The starting design was a 70-residue minibinder that lay with its first helix against a DeoR family transcriptional regulator, the fatty acid and phospholipid biosynthesis regulator. None of these binders was made or assayed; their structures and binding effects are all predictions.

Target sequence: MKKKSKAQRQKELIDMLKTDPFYTDEELSSLFDVSIQTIRLDRMSLNIPELRERVKSIAETQSSKVKTLGVKEITGEIIDLSVGRLGISMLEVTQDMIYSKTNTLKDTYIFSLADSLAMAIIDAPKVIMRVANVKSFKLIEQQDRLIAKAEVYRNIDKKHYVKVVINNKAQEQIFRGKFIFEELD

Starting binder sequence: SSPLPTILDRAFFLMYAHIIARYKKRGDDEMARYYREEIRRAFPDPELFEKLVLVLKKSPHGELVPYLTD

Near the binder's N terminus, Leu4 and Ile7 met a hydrophobic strand surface around target Ile79. Further along the helix, binder Phe12 rested against target Arg52, Val55 and Lys56, while binder Leu14, Met15 and His18 gathered around target Phe22. The far end was polar, with binder Arg22, Tyr23 and Arg26 facing an acidic patch formed by target Asp20, Glu26 and Glu27. Each variant was compared with its parent, the best design up to that point.

## Variant 1: Phe12Leu

Changing phenylalanine 12 to leucine, in the binder's first helix, made predicted binding far weaker. The aromatic ring had lain against Arg52, Val55 and Lys56 on a target helix, and without it the binder could not be placed reliably. A broad ring can cover both a valine and the aliphatic stems of basic residues, and leucine was probably too small or the wrong shape to do so. The starting design remained the parent.

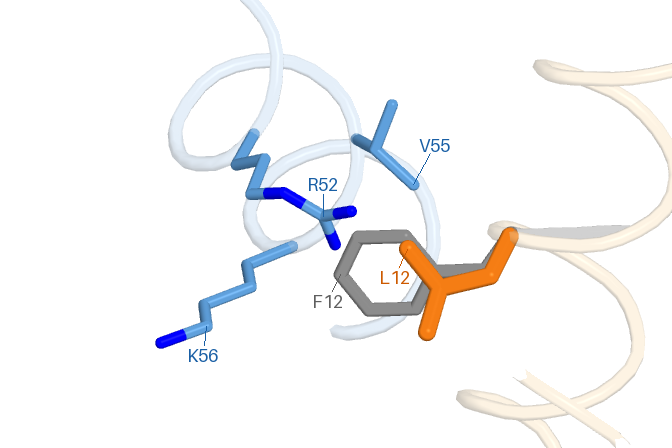
Binder phenylalanine 12 (gray) to leucine (orange), with the variant laid onto the parent's pose beside target Arg52, Val55 and Lys56 (blue). Only one of the repeated predictions is pictured each time, with dashes for its possible hydrogen bonds; the description keeps to bonds found in a majority of the models.

## Variant 2: Lys58Leu

With the substitution of lysine 58 to leucine in the third helix, predicted affinity rose. The lysine had made no lasting contact, whereas the leucine lay against target Ile88 and formed a backbone hydrogen bond to target Lys149. The binder also shifted, bringing its Ile7 against target Ser63 and its Arg10 into a salt bridge with target Asp80. A nonpolar side chain plausibly helped the helix settle on the strands, although the gain may have owed as much to the new pose as to the leucine's own contact. This variant became the parent.

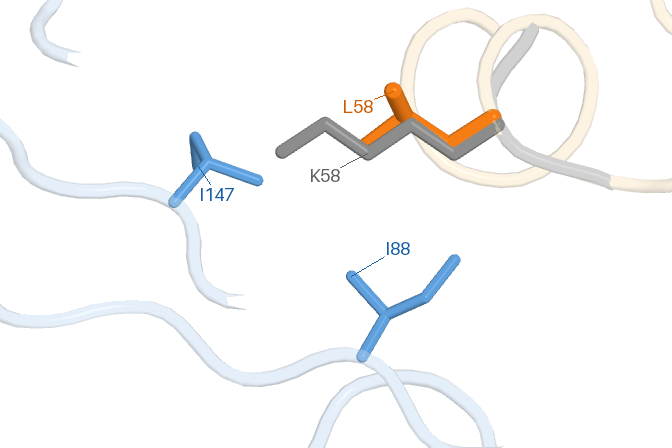
Lysine 58 to leucine, with the old binder laid onto the new pose beside target Ile88 and Ile147.

## Variant 3: Tyr35Thr

Tyrosine 35 to threonine, in the second helix, sent predicted affinity sharply down. The tyrosine had only grazed target Thr24, yet the variant had no dependable bound position. So slight a contact does not explain the loss. The ring may have supported the binder's own fold, a job for which a short, beta-branched residue would be poorly suited. Tyr35 was retained.

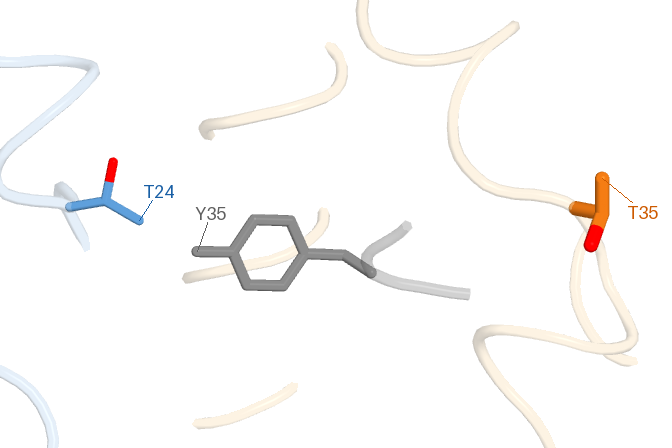
Tyrosine 35 to threonine, with the variant laid onto the parent's pose near target Thr24.

## Variant 4: Ile19Val

Trimming isoleucine 19 to valine in the first helix left predicted binding about the same. Valine touched target Thr24 as isoleucine had, and binder Phe12 picked up a contact with target Lys56. The extra carbon of isoleucine apparently added little against this target loop. The substitution was not carried forward.

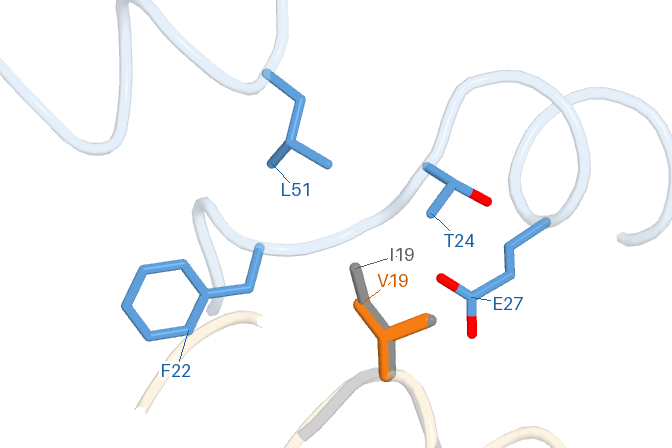
Isoleucine 19 to valine among target Phe22, Thr24, Glu27 and Leu51.

## Variant 5: Arg22Met

When arginine 22 was changed to methionine, toward the end of the binder's first helix, predicted binding became much weaker. The arginine had formed salt bridges with target Asp20 and Glu27, hydrogen-bonded to the backbone of target Phe22 and leaned against target Tyr23. With methionine, no convincing bound arrangement emerged. Methionine offers a long, flexible chain but neither charge nor hydrogen-bond donors, which suggests that the guanidinium group was what this acidic site needed. The parent kept its arginine.

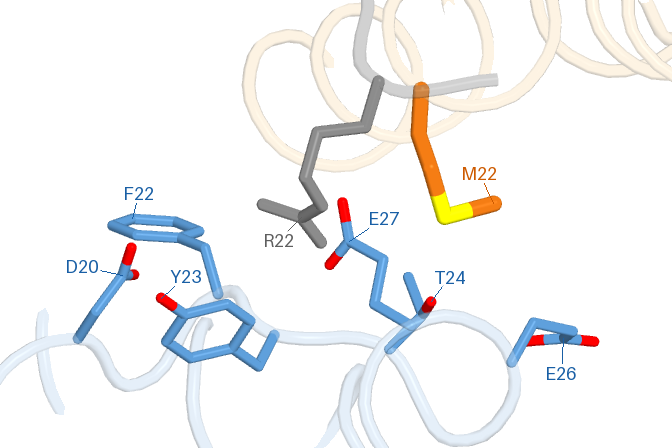
Binder arginine 22 to methionine, with target Asp20, Phe22, Tyr23, Thr24, Glu26 and Glu27.

## Variant 6: Lys57Asn

Lysine 57 to asparagine, in the third helix, made no appreciable difference to predicted affinity. The lysine's hydrogen bond to target Gln171 gave way to a glancing contact, and binder Ile7 lost touch with target Ser63. Hydrogen bonds between flexible polar side chains compete with water, which may be why this one was dispensable. The parent was unchanged.

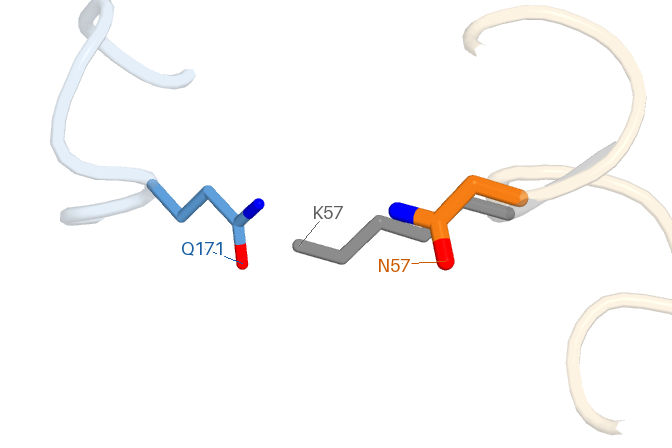
Lysine 57 to asparagine beside target Gln171.

## Variant 7: Leu58Phe

After the substitution of leucine 58 to phenylalanine in the third helix, predicted affinity held steady. The ring rested on target Ile147 instead of Ile88, and the backbone hydrogen bond to target Lys149 persisted. Elsewhere, binder Lys57 settled against target Gln171, while binder Ile7 parted from target Ser63. One hydrophobic contact seemed to have been traded for another of similar worth, and leucine stayed.

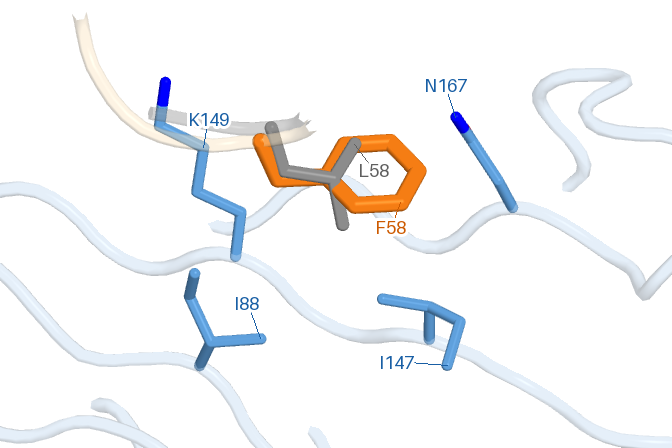
Leucine 58 to phenylalanine near target Ile88, Ile147, Lys149 and Asn167.

## Variant 8: Pro3Arg

Changing proline 3 to arginine, in the N-terminal loop, made predicted binding far stronger. Neither residue held a consistent contact with the target, so the effect appeared to be indirect. Binder Leu4 now reached target Met90, and binder Pro5 met target Ile79 and Met90. In exchange, binder Val55 lost target Asp80 and binder Leu58 lost target Ile88.

Removing proline's backbone restriction may have let the neighboring residues lie better on the hydrophobic strands. This variant could not separate that effect from any benefit of arginine itself. It became the new parent.

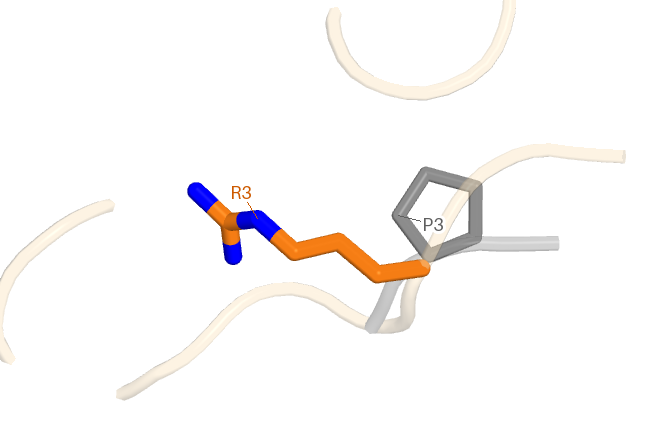
Proline 3 to arginine, with the old binder laid onto the new pose and no target residue close enough to draw.

## Variant 9: Ile7Met

Isoleucine 7 to methionine, at the start of the first helix, gave much the same predicted binding as the parent. Methionine kept target Ile78 and Ile79, gave up Ala59 and extended to Gln62, Ser63 and Leu81. The wider reach brought no net benefit, perhaps because ordering a more flexible side chain carries a cost. Ile7 was kept.

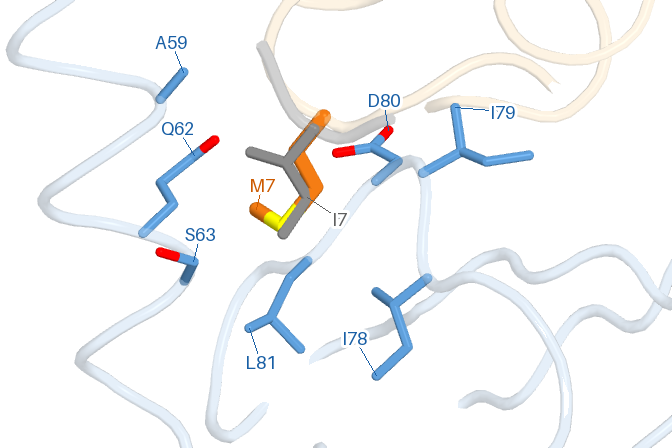
Isoleucine 7 to methionine among target Ala59, Gln62, Ser63, Ile78, Ile79 and Leu81.

## Variant 10: Leu54Phe

With leucine 54 changed to phenylalanine in the third helix, predicted affinity fell. Leucine had touched target Ile147; the ring added target Met90 and Arg145, and binder Glu50 formed a salt bridge with that arginine. However, binder Leu4 lost target Met90, and binder Pro5 lost target Ile79 and Met90, the same contacts that had arrived with Arg3. The larger side chain probably competed with the N-terminal loop for this surface. The substitution was dropped.

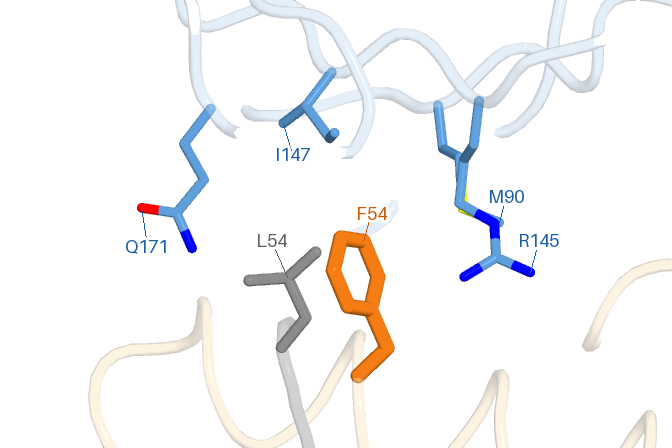
Leucine 54 to phenylalanine with target Met90, Arg145, Ile147 and Gln171.

## Variant 11: Tyr16Ala

The substitution of tyrosine 16 to alanine, midway along the first helix, weakened predicted binding greatly. Tyrosine had hydrogen-bonded to target Arg52, whereas alanine made no sustained contact. That bond probably mattered, but the ring and hydroxyl were removed together, so their contributions could not be told apart. Tyr16 remained in the parent.

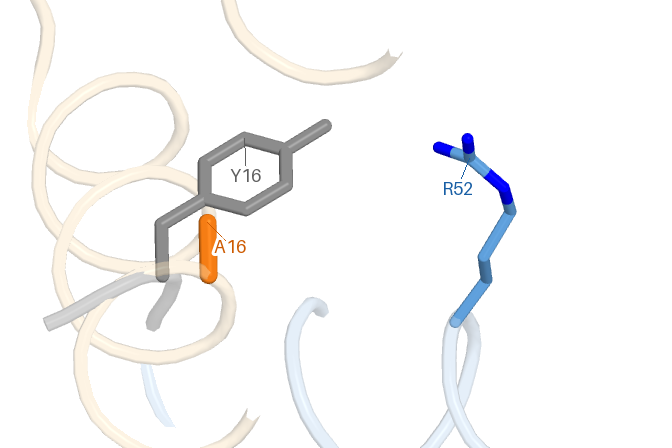
Tyrosine 16 to alanine beside target Arg52.

## Variant 12: Pro60Leu

Proline 60 to leucine, in the loop after the third helix, lowered predicted affinity. The proline had sat against target Leu86, and leucine found no stable partner. Distant contacts also disappeared: binder Pro5 left target Met90, and binder Ile7 and Arg10 left target Ile79. Proline's rigidity may have shaped the loop in a way that helped seat the whole binder. The parent stood.

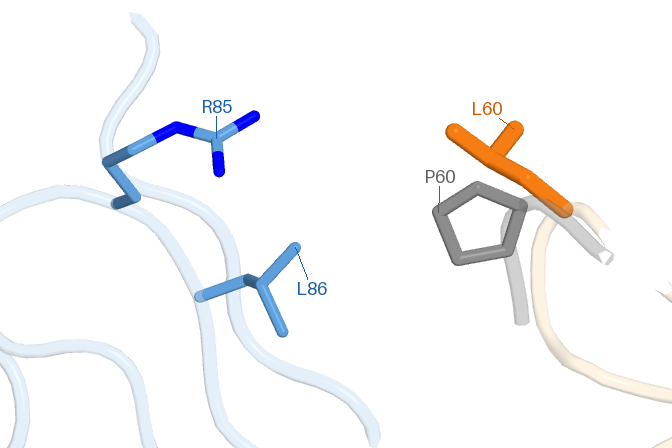
Proline 60 to leucine near target Arg85 and Leu86.

## Variant 13: Arg10Phe

When arginine 10 was changed to phenylalanine in the first helix, predicted binding grew stronger. Both side chains lay against target Ile79 and Asp80, though only arginine could form the salt bridge with the aspartate. Binder Leu54 gained a contact with target Gln171, and binder Pro5 lost its contact with target Met90. Covering the nonpolar Ile79 with a ring was probably worth more than the charge pair, which had to shed water to form. This variant was carried forward as the parent.

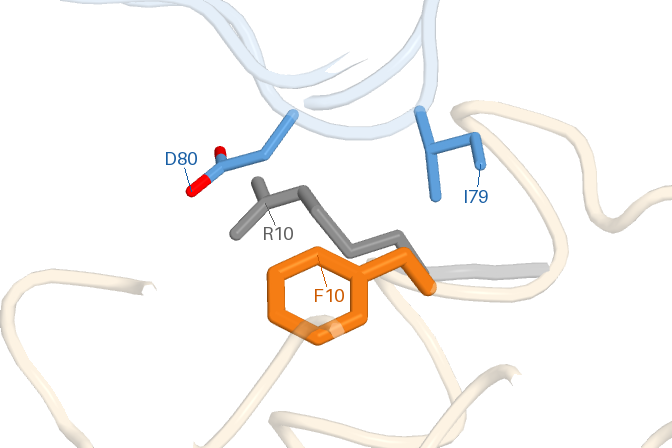
Arginine 10 to phenylalanine with target Ile79 and Asp80.

## Variant 14: Leu14Tyr

Leucine 14 to tyrosine, in the first helix, left predicted affinity essentially level. Either residue rested against target Phe22. Binder His18 gained a hydrogen bond to target Asp20 and binder Tyr35 closed on target Thr24, but binder Ile7 lost target Ala59 and Ile78. Gains at one end of the interface may have offset losses at the other. The tyrosine was not adopted.

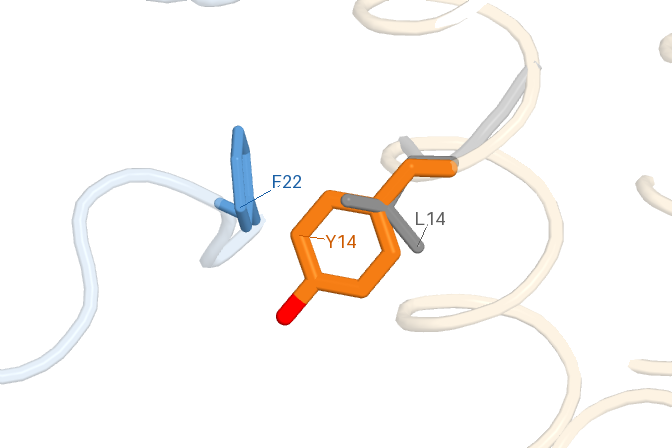
Leucine 14 to tyrosine beside target Phe22.

## Variant 15: Leu58Lys

Returning leucine 58 to lysine, the starting residue at this third-helix position, had little effect on predicted binding. Lysine kept both the contact with target Ile147 and the backbone hydrogen bond to target Lys149. Leucine's earlier advantage therefore depended on context. With Arg3 and Phe10 present, the pose was perhaps secure enough for lysine's aliphatic stem to serve equally well. The parent retained Leu58.

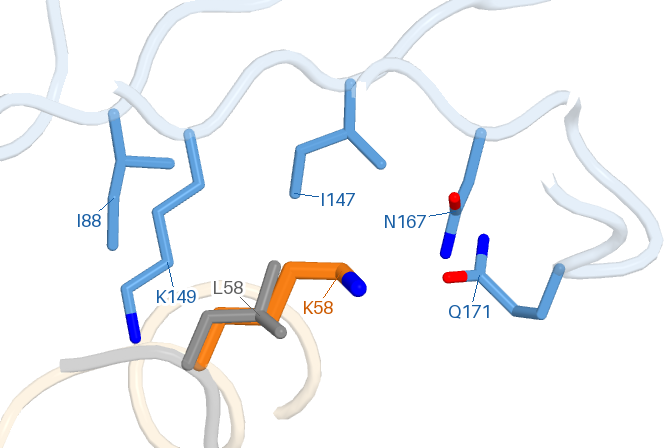
Leucine 58 to lysine among target Ile88, Ile147, Lys149, Asn167 and Gln171.

## Variant 16: Ile19Thr

On changing isoleucine 19 to threonine in the first helix, predicted affinity scarcely moved. Threonine gave up target Thr24 and only brushed target Phe22. Binder Pro5 regained target Met90, binder Ile7 lost target Ala59 and Ile78, and binder Tyr16 lost its hydrogen bond to target Arg52. Together with the valine result, this suggested that position 19 contributed little. It also hinted that Tyr16 offered more than its hydrogen bond. Isoleucine stayed.

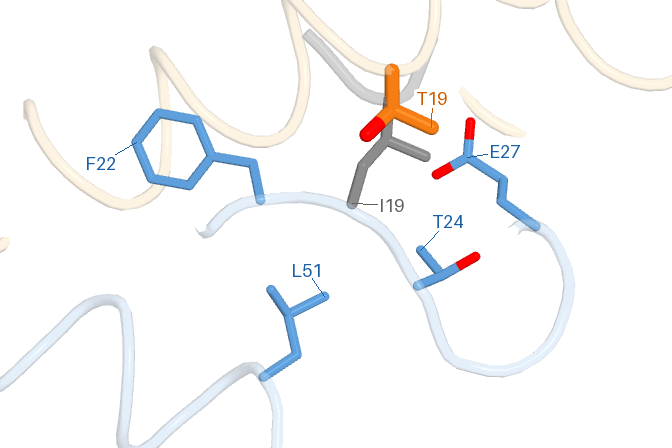
Isoleucine 19 to threonine near target Phe22, Thr24, Glu27 and Leu51.

## Variant 17: His18Gly

Histidine 18 to glycine, also in the first helix, produced predicted binding comparable to the parent's. Histidine had touched target Phe22, and glycine made no regular contact. Binder Leu14 and Met15 may have covered that ring well enough without it. The substitution was not kept.

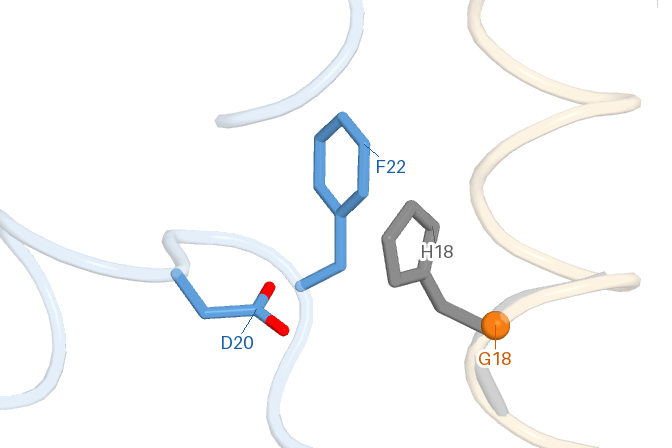
Histidine 18 to glycine beside target Asp20 and Phe22.

## The final design and what the target favored

The best design was variant 13, which combined proline 3 to arginine, arginine 10 to phenylalanine and lysine 58 to leucine. Its predicted binding was far stronger than that of the starting design, and its interface was modelled with confidence.

Final binder sequence: SSRLPTILDFAFFLMYAHIIARYKKRGDDEMARYYREEIRRAFPDPELFEKLVLVLKLSPHGELVPYLTD

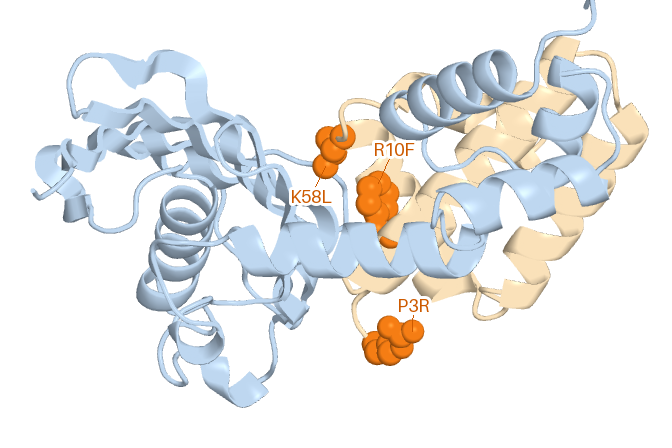
The final complex, with the target in pale blue, the binder in pale orange and the substituted Arg3, Phe10 and Leu58 as orange spheres.

The predictions favored a first helix with aromatic Phe12 and Tyr16 against the target helix around Arg52, and a positively charged hydrogen-bond donor, Arg22, at target Asp20 and Glu27. Binder Tyr35 also mattered, possibly as structural support. Binder Met15, Tyr23 and Arg26 sat in the interface but were never varied.

On the target's strands, the predictions favored well-fitted nonpolar contact: binder Phe10 over target Ile79, binder Leu54 on target Ile147, and binder Leu4 and Pro5 at target Met90 and Ile79, helped by arginine in place of proline at position 3. Position 58 accepted leucine, phenylalanine or lysine once its backbone hydrogen bond was established, and positions 7, 14, 18 and 19 tolerated the substitutions tried.

The predictions argued against shrinking the binder's aromatics at 12, 16 and 35, removing the charge at 22, replacing the loop proline at 60, or adding bulk at 54, where new contacts came at the expense of those made by the N-terminal loop.